The starting design was an 89-residue minibinder whose first thirteen residues ran as an extended loop along the target's strands, while its second and third helices rested on the target's helices. The target was RuvC, a bacterial crossover junction endodeoxyribonuclease, which cuts Holliday junctions during DNA recombination. Every structure and every change in binding described here was computed, not measured.

Target sequence: MCWLGLDPGSRKAGYAVLEMGNDGRPRYRECGLITASGDQLALRLLEIGRGLQEVLDEYRPVAAAVEDIFTAKNSHSALVLGQARGMALFVLASSGVEVVTYTPGHVKKAITGQGRAAKQQVRRNMMHLLHLQSEPAEDAADALALAFCHAMHARRGGVS

Starting design: RFNYLEPQEEPKVEPEVKTPVGKELDAIFDKIYEESGGKNALALYFKQTLRYTPKSVTEEDQEFIKQFLRDQGVSVDALERFYEEHVNQ

Computed backbone of the complex, before any changes:
């Protein structure tokens, strides 16, 4: 049983795959970046979407965790992120993968116990908890945190 | 796509810790989790670690978990007793 974390982007998408261990704790399987280059957004999104499909075909995750969008900001960067997120949601849905969302504060609380932790602390805790030998790229670390958050939430079986 | 890291090896699962100090810690971590509205997954992670894989807890892990309890405003006394009984043997 695997969970995917995904941090979409038009030039890089961070992804992470965690598996449930025999002790009920998430175990690291893979993390990295799916990258695309070129001047045309549509072609970059196609390339990233194909890389995402390869991850889905390999691991067949039961769910994908993605950051919840709650900002009202209308910058160009926010619009491009929305387009990349929309592409990712389409690919996930087309493969029958459930999409769940978490706010940044929820993810921080899940990883550090503090809803307002610095991103560096979240990354350091992820490395410690998953016994990572080196620091992943920021987008991959964000994806790891999302996957960890959902894996712990999904496996507890509700309120004890 | 790029895979940065090798998959980790699973720690050896041990018989569940059921001693009085172990039950005290379970209650402590459960309370932290419940008071967070089910958001503080790290509390559950540490509970599982101590309950099922206490021998995997390094000196760095010991300080990491102590700092977590301090950050939650919770005494570390039960954790220190657990370490002496089940970890630092």
């Amino acid at each position: 049983m695997c969970w995917l974390g995904l941090d979409p982007g038009s030039r890089k998408a961070g992804y992470a795959v965690l598996e449930m261990g025999n002790d009920g704790r998430p175990r690291y399987r893979e993390c990295g970046l799916i990258t695309a280059s070129g001047d045309q957004l549509a072609l970059r999104l196609l390339e990233i979407g194909r890389g995402l499909q390869e991850v889905l075909d390999e691991y067949r995750p039961v769910a994908a965790a993605v950051e919840d969008i709650f900002t009202a900001k209308n910058s160009h960067s926010a619009l491009v992120l929305g387009q990349a997120r929309g592409m990712a949601l389409f690919v996930l849905a087309s493969s029958g993968v459930e999409v769940v969302t978490y706010t940044p504060g929820h993810v921080k609380k899940a990883i550090t116990g503090q809803g307002r932790a610095a991103k560096q602390q979240v990354r350091r805790n992820m490395m410690h908890l998953l016994h990572l030998q080196s620091e992943p790229a920021e987008d991959a670390a964000d994806a790891l945190a999302l996957a960890f958050c959902h894996a712990m939430h999904a496996r507890r079986g509700g309120v004890s | 796509r790029f895979n940065y890291l090798e998959p980790q090896e699973e720690p050896k699962v041990e018989p569940e810790v059921k001693t009085p100090v172990g039950k005290e810690l379970d209650a402590i971590f459960d309370k932290i989790y419940e008071e967070s509205g089910g958001k503080n997954a790290l509390a559950l992670y540490f509970k599982q670690t101590l309950r099922y894989t206490p021998k995997s807890v390094t000196e760095e892990d010991q300080e990491f978990i102590k700092q977590f309890l301090r950050d939650q405003g919770v005494s570390v006394d039960a954790l220190e007793r657990f370490y002496e009984e089940h970890v630092n043997q």

In the binder's loop, Arg1 formed salt bridges with target Glu30 and Glu58, Tyr4 paired backbone to backbone with Cys31, and Glu10 hydrogen-bonded to Asn22. In helix 2, Leu42 and Tyr45 lay against a surface that included Ile111, Leu129 and Met152. In helix 3, Glu60 and Phe64 met His128. This design was the first template, the design to which each mutation was applied.

## Step 1: E60Y/F64Q

Both mutations fell in helix 3. Glu60 hydrogen-bonded to target His128, and Phe64 lay against Asn125, His128 and Leu129. The double mutant ranked far lower by the score, and the template was kept. The model settled on no reliable pose, so the new contacts cannot be read. One plausible factor is that glutamine put a polar group where a nonpolar ring had met Leu129.

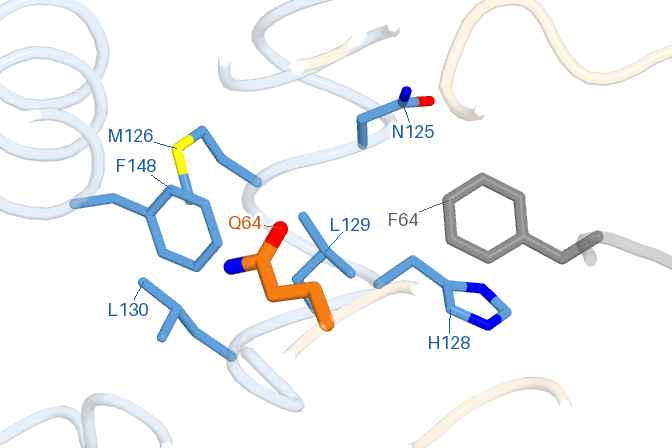
Close-up of F64Q laid onto the earlier design's pose, with the old side chain gray, the new one orange and target residues including Asn125, His128 and Leu129 blue. Here and below, any dashes link polar atoms that lie close in one sampled model; the discussion ignores those that don't recur across predictions.

## Step 2: R1K/F2K

These mutations changed the start of the binder's loop. Arg1 hydrogen-bonded to target Tyr15, touched Val55 and bridged to Glu30 and Glu58; Phe2 made backbone hydrogen bonds to Tyr15 and Leu33. The score was essentially unchanged, and the template stayed. Lys1 only grazed Leu33 and Glu54, while Lys2 kept the backbone pairing with Leu33. The contacts of Arg1 therefore seemed to add little to the prediction.

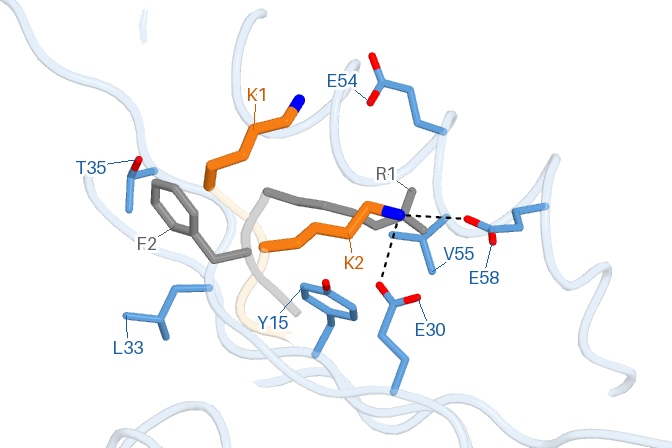
Close-up of R1K/F2K near target residues Tyr15, Glu30, Leu33, Glu54 and Glu58.

## Step 3: Y4E/Y33E

Tyr4, in the loop, paired with the backbone of target Cys31, and its side chain lay over Cys31, Gly32, Leu33, Ala137 and Ala140. Tyr33, in helix 1, rested on Arg156. The pair was far inferior by the score, leaving the template in place. Glu4 kept the backbone pairing and a contact with Gly32 but lost the rest, and Glu33 had no lasting contact. Away from the mutations, Lys39 lost its contacts with Lys109 and Ala110. A charged carboxylate probably suits the nonpolar patch around Leu33 less well than a tyrosine ring.

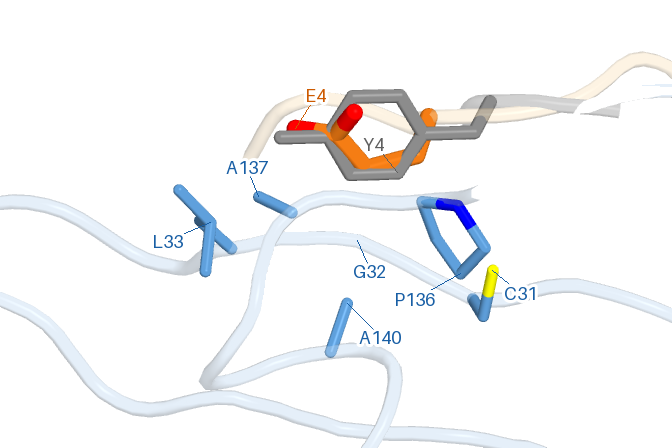
Close-up of Y4E near target residues Cys31, Gly32, Leu33, Ala137 and Ala140.

## Step 4: L42S/Q48R

Both positions lie in helix 2. Leu42 paired with the backbone of target Ala110 and covered Ile111, Thr112 and Leu129; Gln48 made only slight contact with Asp23 and Arg25. The double mutant was superior by the score and became the template. Ser42 gave up the nonpolar contacts but kept the backbone pairing, and its side chain hydrogen-bonded to the backbone of Ala110 and Ile111. Arg48 hydrogen-bonded to the backbone of Gly24 and lay against Arg25. These new polar contacts may account for the gain, though the two mutations were not separated.

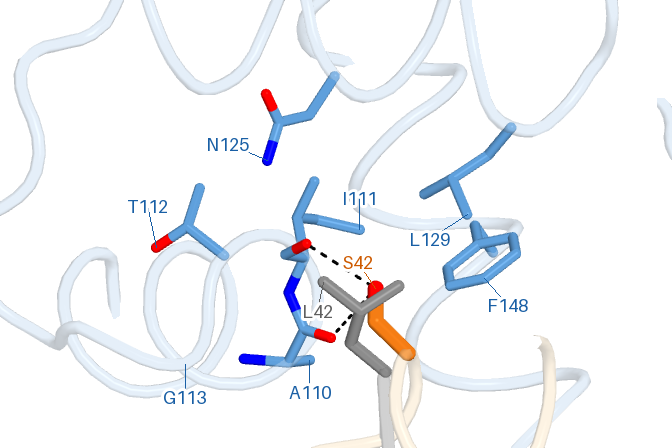
Close-up of L42S near target residues Ala110, Ile111, Thr112 and Leu129.

## Step 5: G37E/Y45W

Gly37, in the loop before helix 2, had no steady contact. Tyr45, in helix 2, sat among target Arg25, Pro26, Leu129, Phe148 and Met152 and hydrogen-bonded to the backbone of Leu129. The variant scored far below the template, which was retained. Trp45 kept most of these neighbors but lost Pro26 and the hydrogen bond, and Glu37 touched nothing steadily. The loss may reflect the missing tyrosine hydroxyl, although G37E was present too.

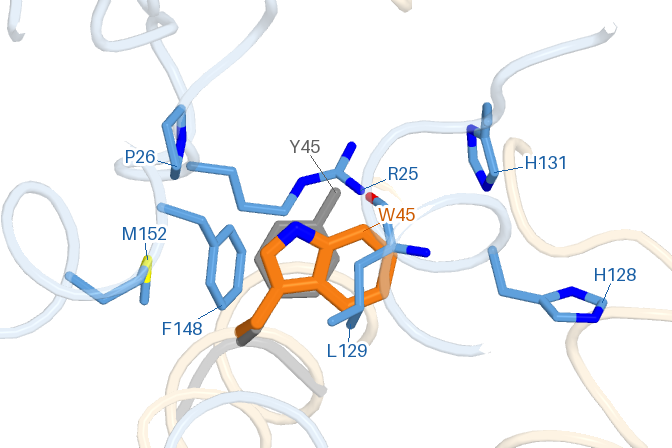
Close-up of Y45W near target residues Arg25, Pro26, Leu129, Phe148 and Met152.

## Step 6: L5E/Y45R

Leu5, in the binder's loop, made a backbone hydrogen bond to target Tyr28 and nestled against Tyr28, Leu132 and Ser134. Tyr45 had the contacts described in step 5. Together the mutations were predicted to impair binding severely, and the template did not change. With no dependable pose, the new contacts are unknown. Arginine at position 45 would probably have brought like charge toward target Arg25, but L5E may have contributed as much.

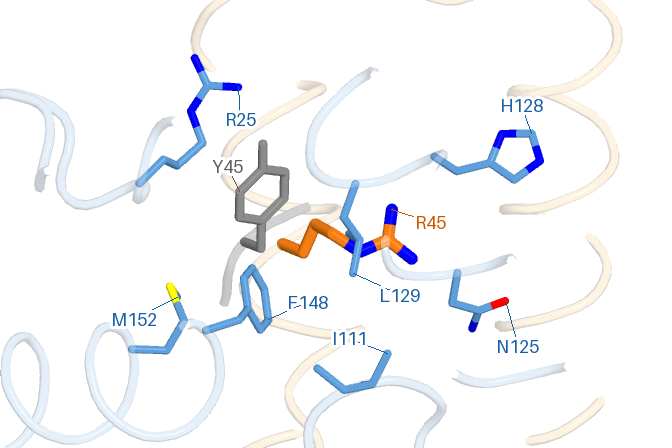
Close-up of Y45R laid onto the earlier design's pose, near target residues Arg25, Leu129, Phe148 and Met152.

## Step 7: R1P/N3P

Arg1 still held target Tyr15, Val55, Glu30 and Glu58. Asn3 hydrogen-bonded to Tyr28 and to the backbone of Cys31, and touched Glu30. The double proline variant ranked level with the template, which was carried on. Pro1 and Pro3 made only glancing contacts, and neighboring Tyr4 lost its side-chain contacts with Cys31, Ala137 and Ala140. The contacts do not explain why so much could be lost without a cost in the score.

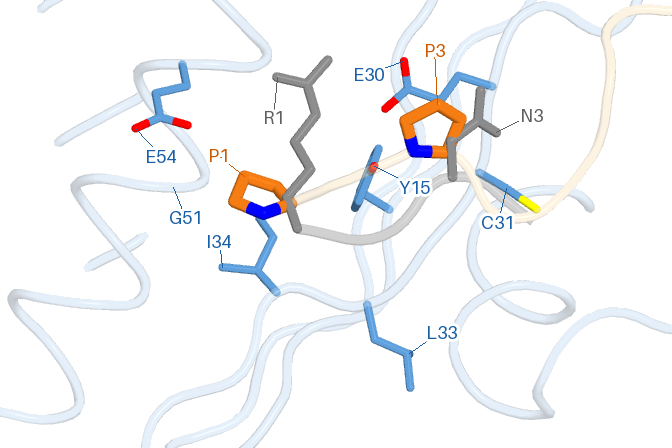
Close-up of R1P/N3P near target residues Tyr15, Glu30, Cys31 and Leu33.

## Step 8: R1Y/N40R

Arg1 had the same polar contacts as before, while Asn40, just ahead of helix 2, only brushed target Lys109, Ala110 and Gly113. The variant ranked far lower by the score, so the template stood. Its pose was too uncertain to show contacts. Since Arg1 had been replaced twice without penalty, losing its contacts is unlikely to be the whole reason; Arg40 may have placed positive charge too near Lys109.

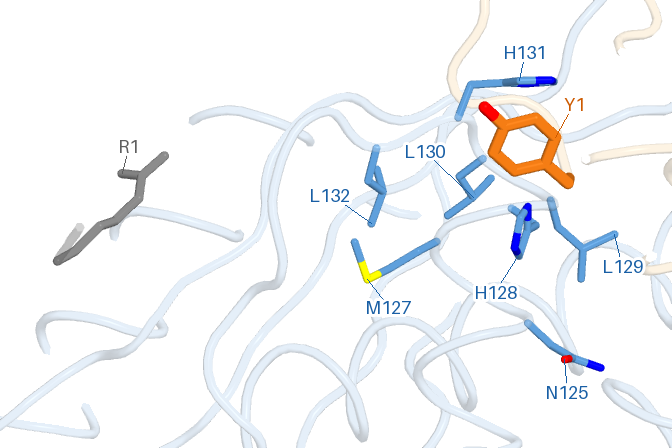
Close-up of R1Y laid onto the earlier design's pose, with target residues including Asn125, His128, Leu130 and Leu132.

## Step 9: T49Y/F64Y

Thr49, in helix 2, hydrogen-bonded to target Arg25. Phe64 again faced Asn125, His128 and Leu129. By the score, the tyrosine pair was much inferior, and the template was unchanged. No trustworthy pose emerged. The added bulk at position 49 and the added hydroxyl at position 64 are both possible causes, and the result cannot separate them.

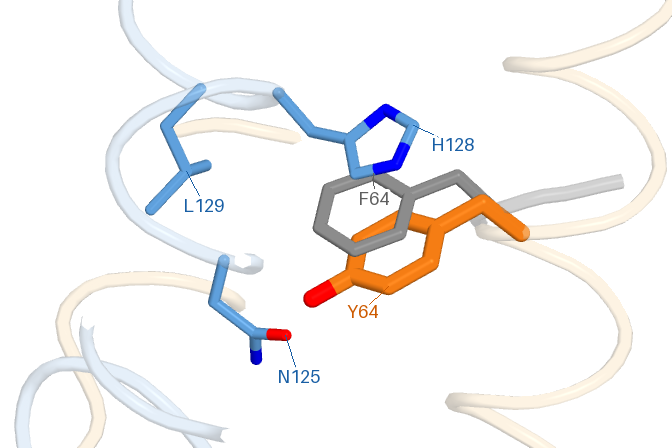
Close-up of F64Y laid onto the earlier design's pose, near target residues Asn125, His128 and Leu129.

## Step 10: F46I/F64L

Phe46, in helix 2, rested on target Leu129, which Phe64 also touched along with Asn125 and His128. This variant scored far below the template, which was kept. Ile46 still met Leu129, but Leu64 reached only Asn125 and His128. Leucine is smaller than phenylalanine and has no aromatic ring, which may explain the lost contact; F46I could also have mattered.

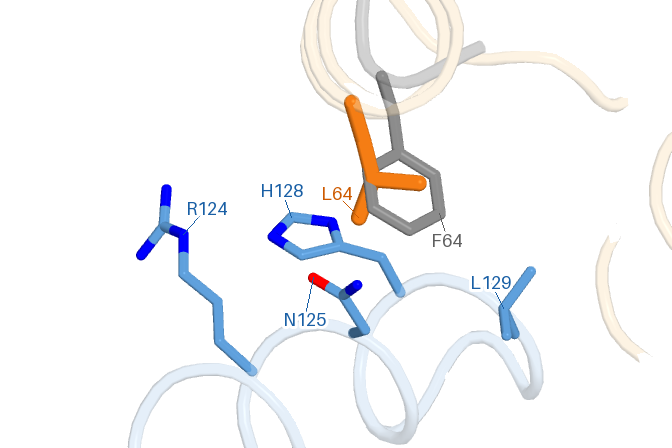
Close-up of F64L near target residues Arg124, Asn125, His128 and Leu129.

## Step 11: P11L/Y52N

Pro11, in the loop, lightly touched target Arg25 and Arg27, and Tyr52, in helix 2, lay against Asp23. The double mutant was predicted to impair binding, and the template remained. Leu11 still made only light contact, now including Asp23. Asn52 stayed on Asp23 and gained a hydrogen bond to its backbone. These local contacts do not explain the drop.

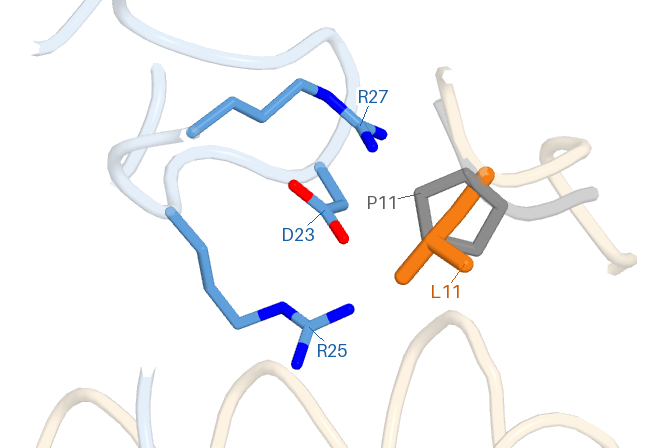
Close-up of P11L near target residues Asp23, Arg25 and Arg27.

## Step 12: R1M/F2P

Arg1 kept its contacts with target Tyr15, Val55, Glu30 and Glu58 in the template, and Phe2 paired with the backbone of Leu33. The score barely moved, and the template was retained. Met1 grazed Leu33, Pro2 held nothing steadily, and Asn3 lost its contacts too. Elsewhere, Arg48 and Arg51 gained hydrogen bonds to the backbone of Val159 and Ser160, which may have offset the losses.

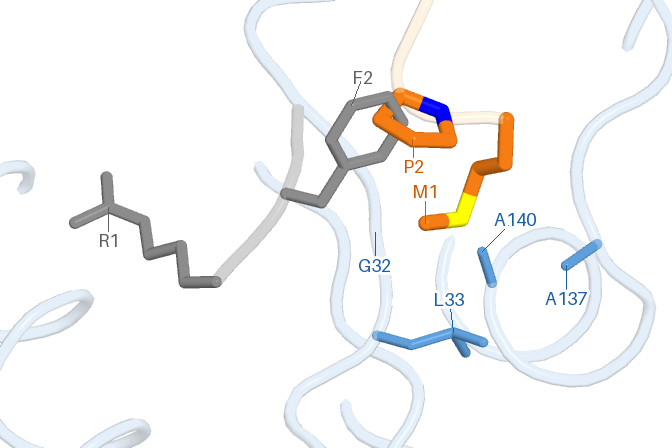
Close-up of R1M/F2P, with the old binder laid onto the new pose, near target residues Gly32, Leu33, Ala137 and Ala140.

## Step 13: E6Q/E10L

Both mutations lay in the loop. Glu6 made slight contact with target Tyr28, whereas Glu10 formed a salt bridge with Arg27. The variant ranked far below the template by the score, and the template persisted. The model gave no pose firm enough to interpret. Leucine cannot replace glutamate's negative charge opposite Arg27, a likely but unisolated cause.

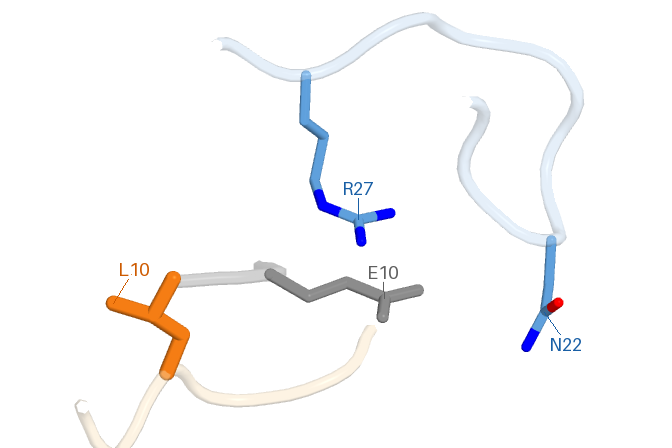
Close-up of E10L laid onto the earlier design's pose, near target residues Asn22 and Arg27.

## Step 14: S36Q/R48S

Ser36, in helix 1, skimmed target Lys109. Arg48 hydrogen-bonded to the backbone of Gly24 and lay against Gly24 and Arg25. The pair was predicted to impair binding greatly, so the template was held. Gln36 made only faint contacts, and Ser48 retained Arg25 but lost Gly24. Serine's shorter side chain probably could not reach as arginine's had.

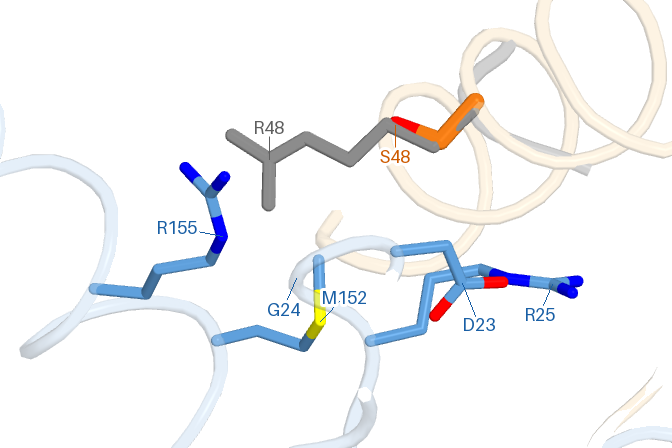
Close-up of R48S near target residues Asp23, Gly24 and Arg25.

## Step 15: F46L/T53A

Phe46 rested on target Leu129, and Thr53, just after helix 2, hydrogen-bonded to Arg25. The double mutant was predicted to improve binding and became the template. Leu46 remained against Leu129, while Ala53 only grazed Arg25. Elsewhere, Ser42 gained contacts with Ile111 and Leu129, and Pro7 with Arg29. Leucine kept the contact nonpolar, but the contacts do not clearly account for the gain.

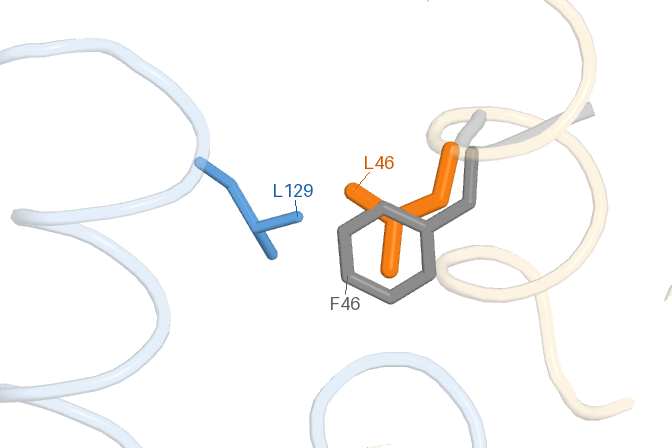
Close-up of F46L near target residue Leu129.

## Step 16: L5F/Y33R

Leu5 made a backbone hydrogen bond to target Tyr28 and lay against Tyr28 and Leu132; Tyr33 now had no steady contact. The variant ranked higher by the score and replaced the template. Phe5 kept all of Leu5's contacts and added Cys31, Gln133, Ser134 and Pro136, while Arg33 still touched nothing steadily. Phenylalanine's larger ring probably covered more of this surface, though Y33R was not tested apart.

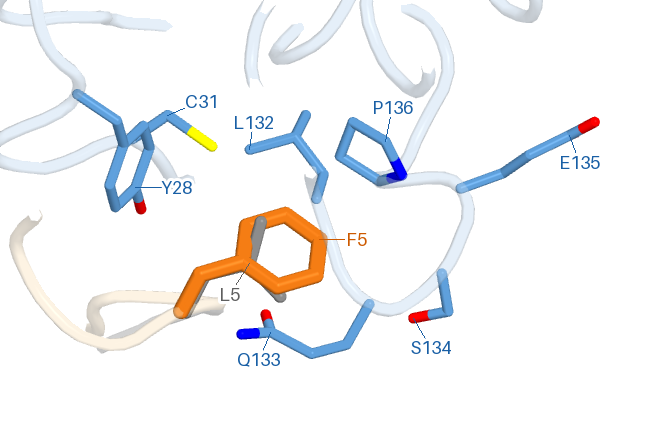
Close-up of L5F near target residues Tyr28, Cys31, Leu132, Ser134 and Pro136.

## The final design

The design from step 16 was the overall best. It carried L5F, Y33R, L42S, F46L, Q48R and T53A, ranked far higher than the starting design by the score, and had a confidently predicted interface.

Final sequence: RFNYFEPQEEPKVEPEVKTPVGKELDAIFDKIREESGGKNASALYLKRTLRYAPKSVTEEDQEFIKQFLRDQGVSVDALERFYEEHVNQ

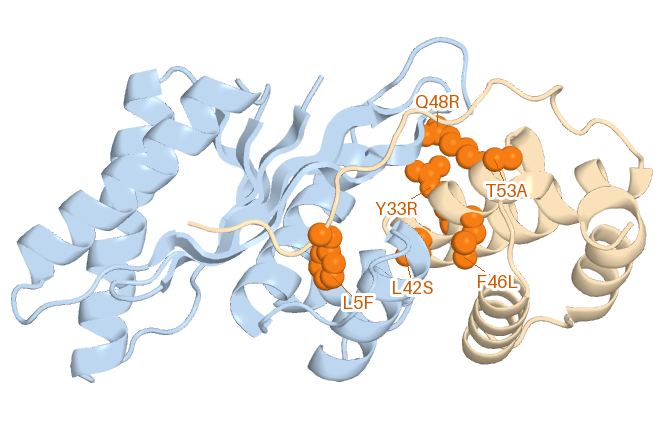
The whole final complex, with the target pale blue, the binder pale orange and the side chains that differ from the start shown as orange spheres.

## What this target wants from a binder

The predictions favor a nonpolar, preferably aromatic side chain at binder position 5, against target Tyr28, Leu132 and Pro136. They favor tyrosine at 45, among Arg25, Leu129, Phe148 and Met152, and phenylalanine at 64, beside Asn125, His128 and Leu129. Tryptophan and arginine at 45, and glutamine, tyrosine and leucine at 64, all came with large losses, though always alongside another mutation. Leucine was accepted at 46, against Leu129.

Polar groups appear useful where they meet the target's backbone or a matching charge: serine at 42 near Ala110 and Ile111, arginine at 48 near Gly24, and glutamate at 10 opposite Arg27. Positions 1 to 3 seem more forgiving, since several replacements left the score level, but R1Y/N40R did not.

The predictions advise against glutamate at 4 or 5, where the surroundings are largely nonpolar, and against losing the charge at 10 or the long side chain at 48. Because mutations came in pairs, each of these lessons remains provisional.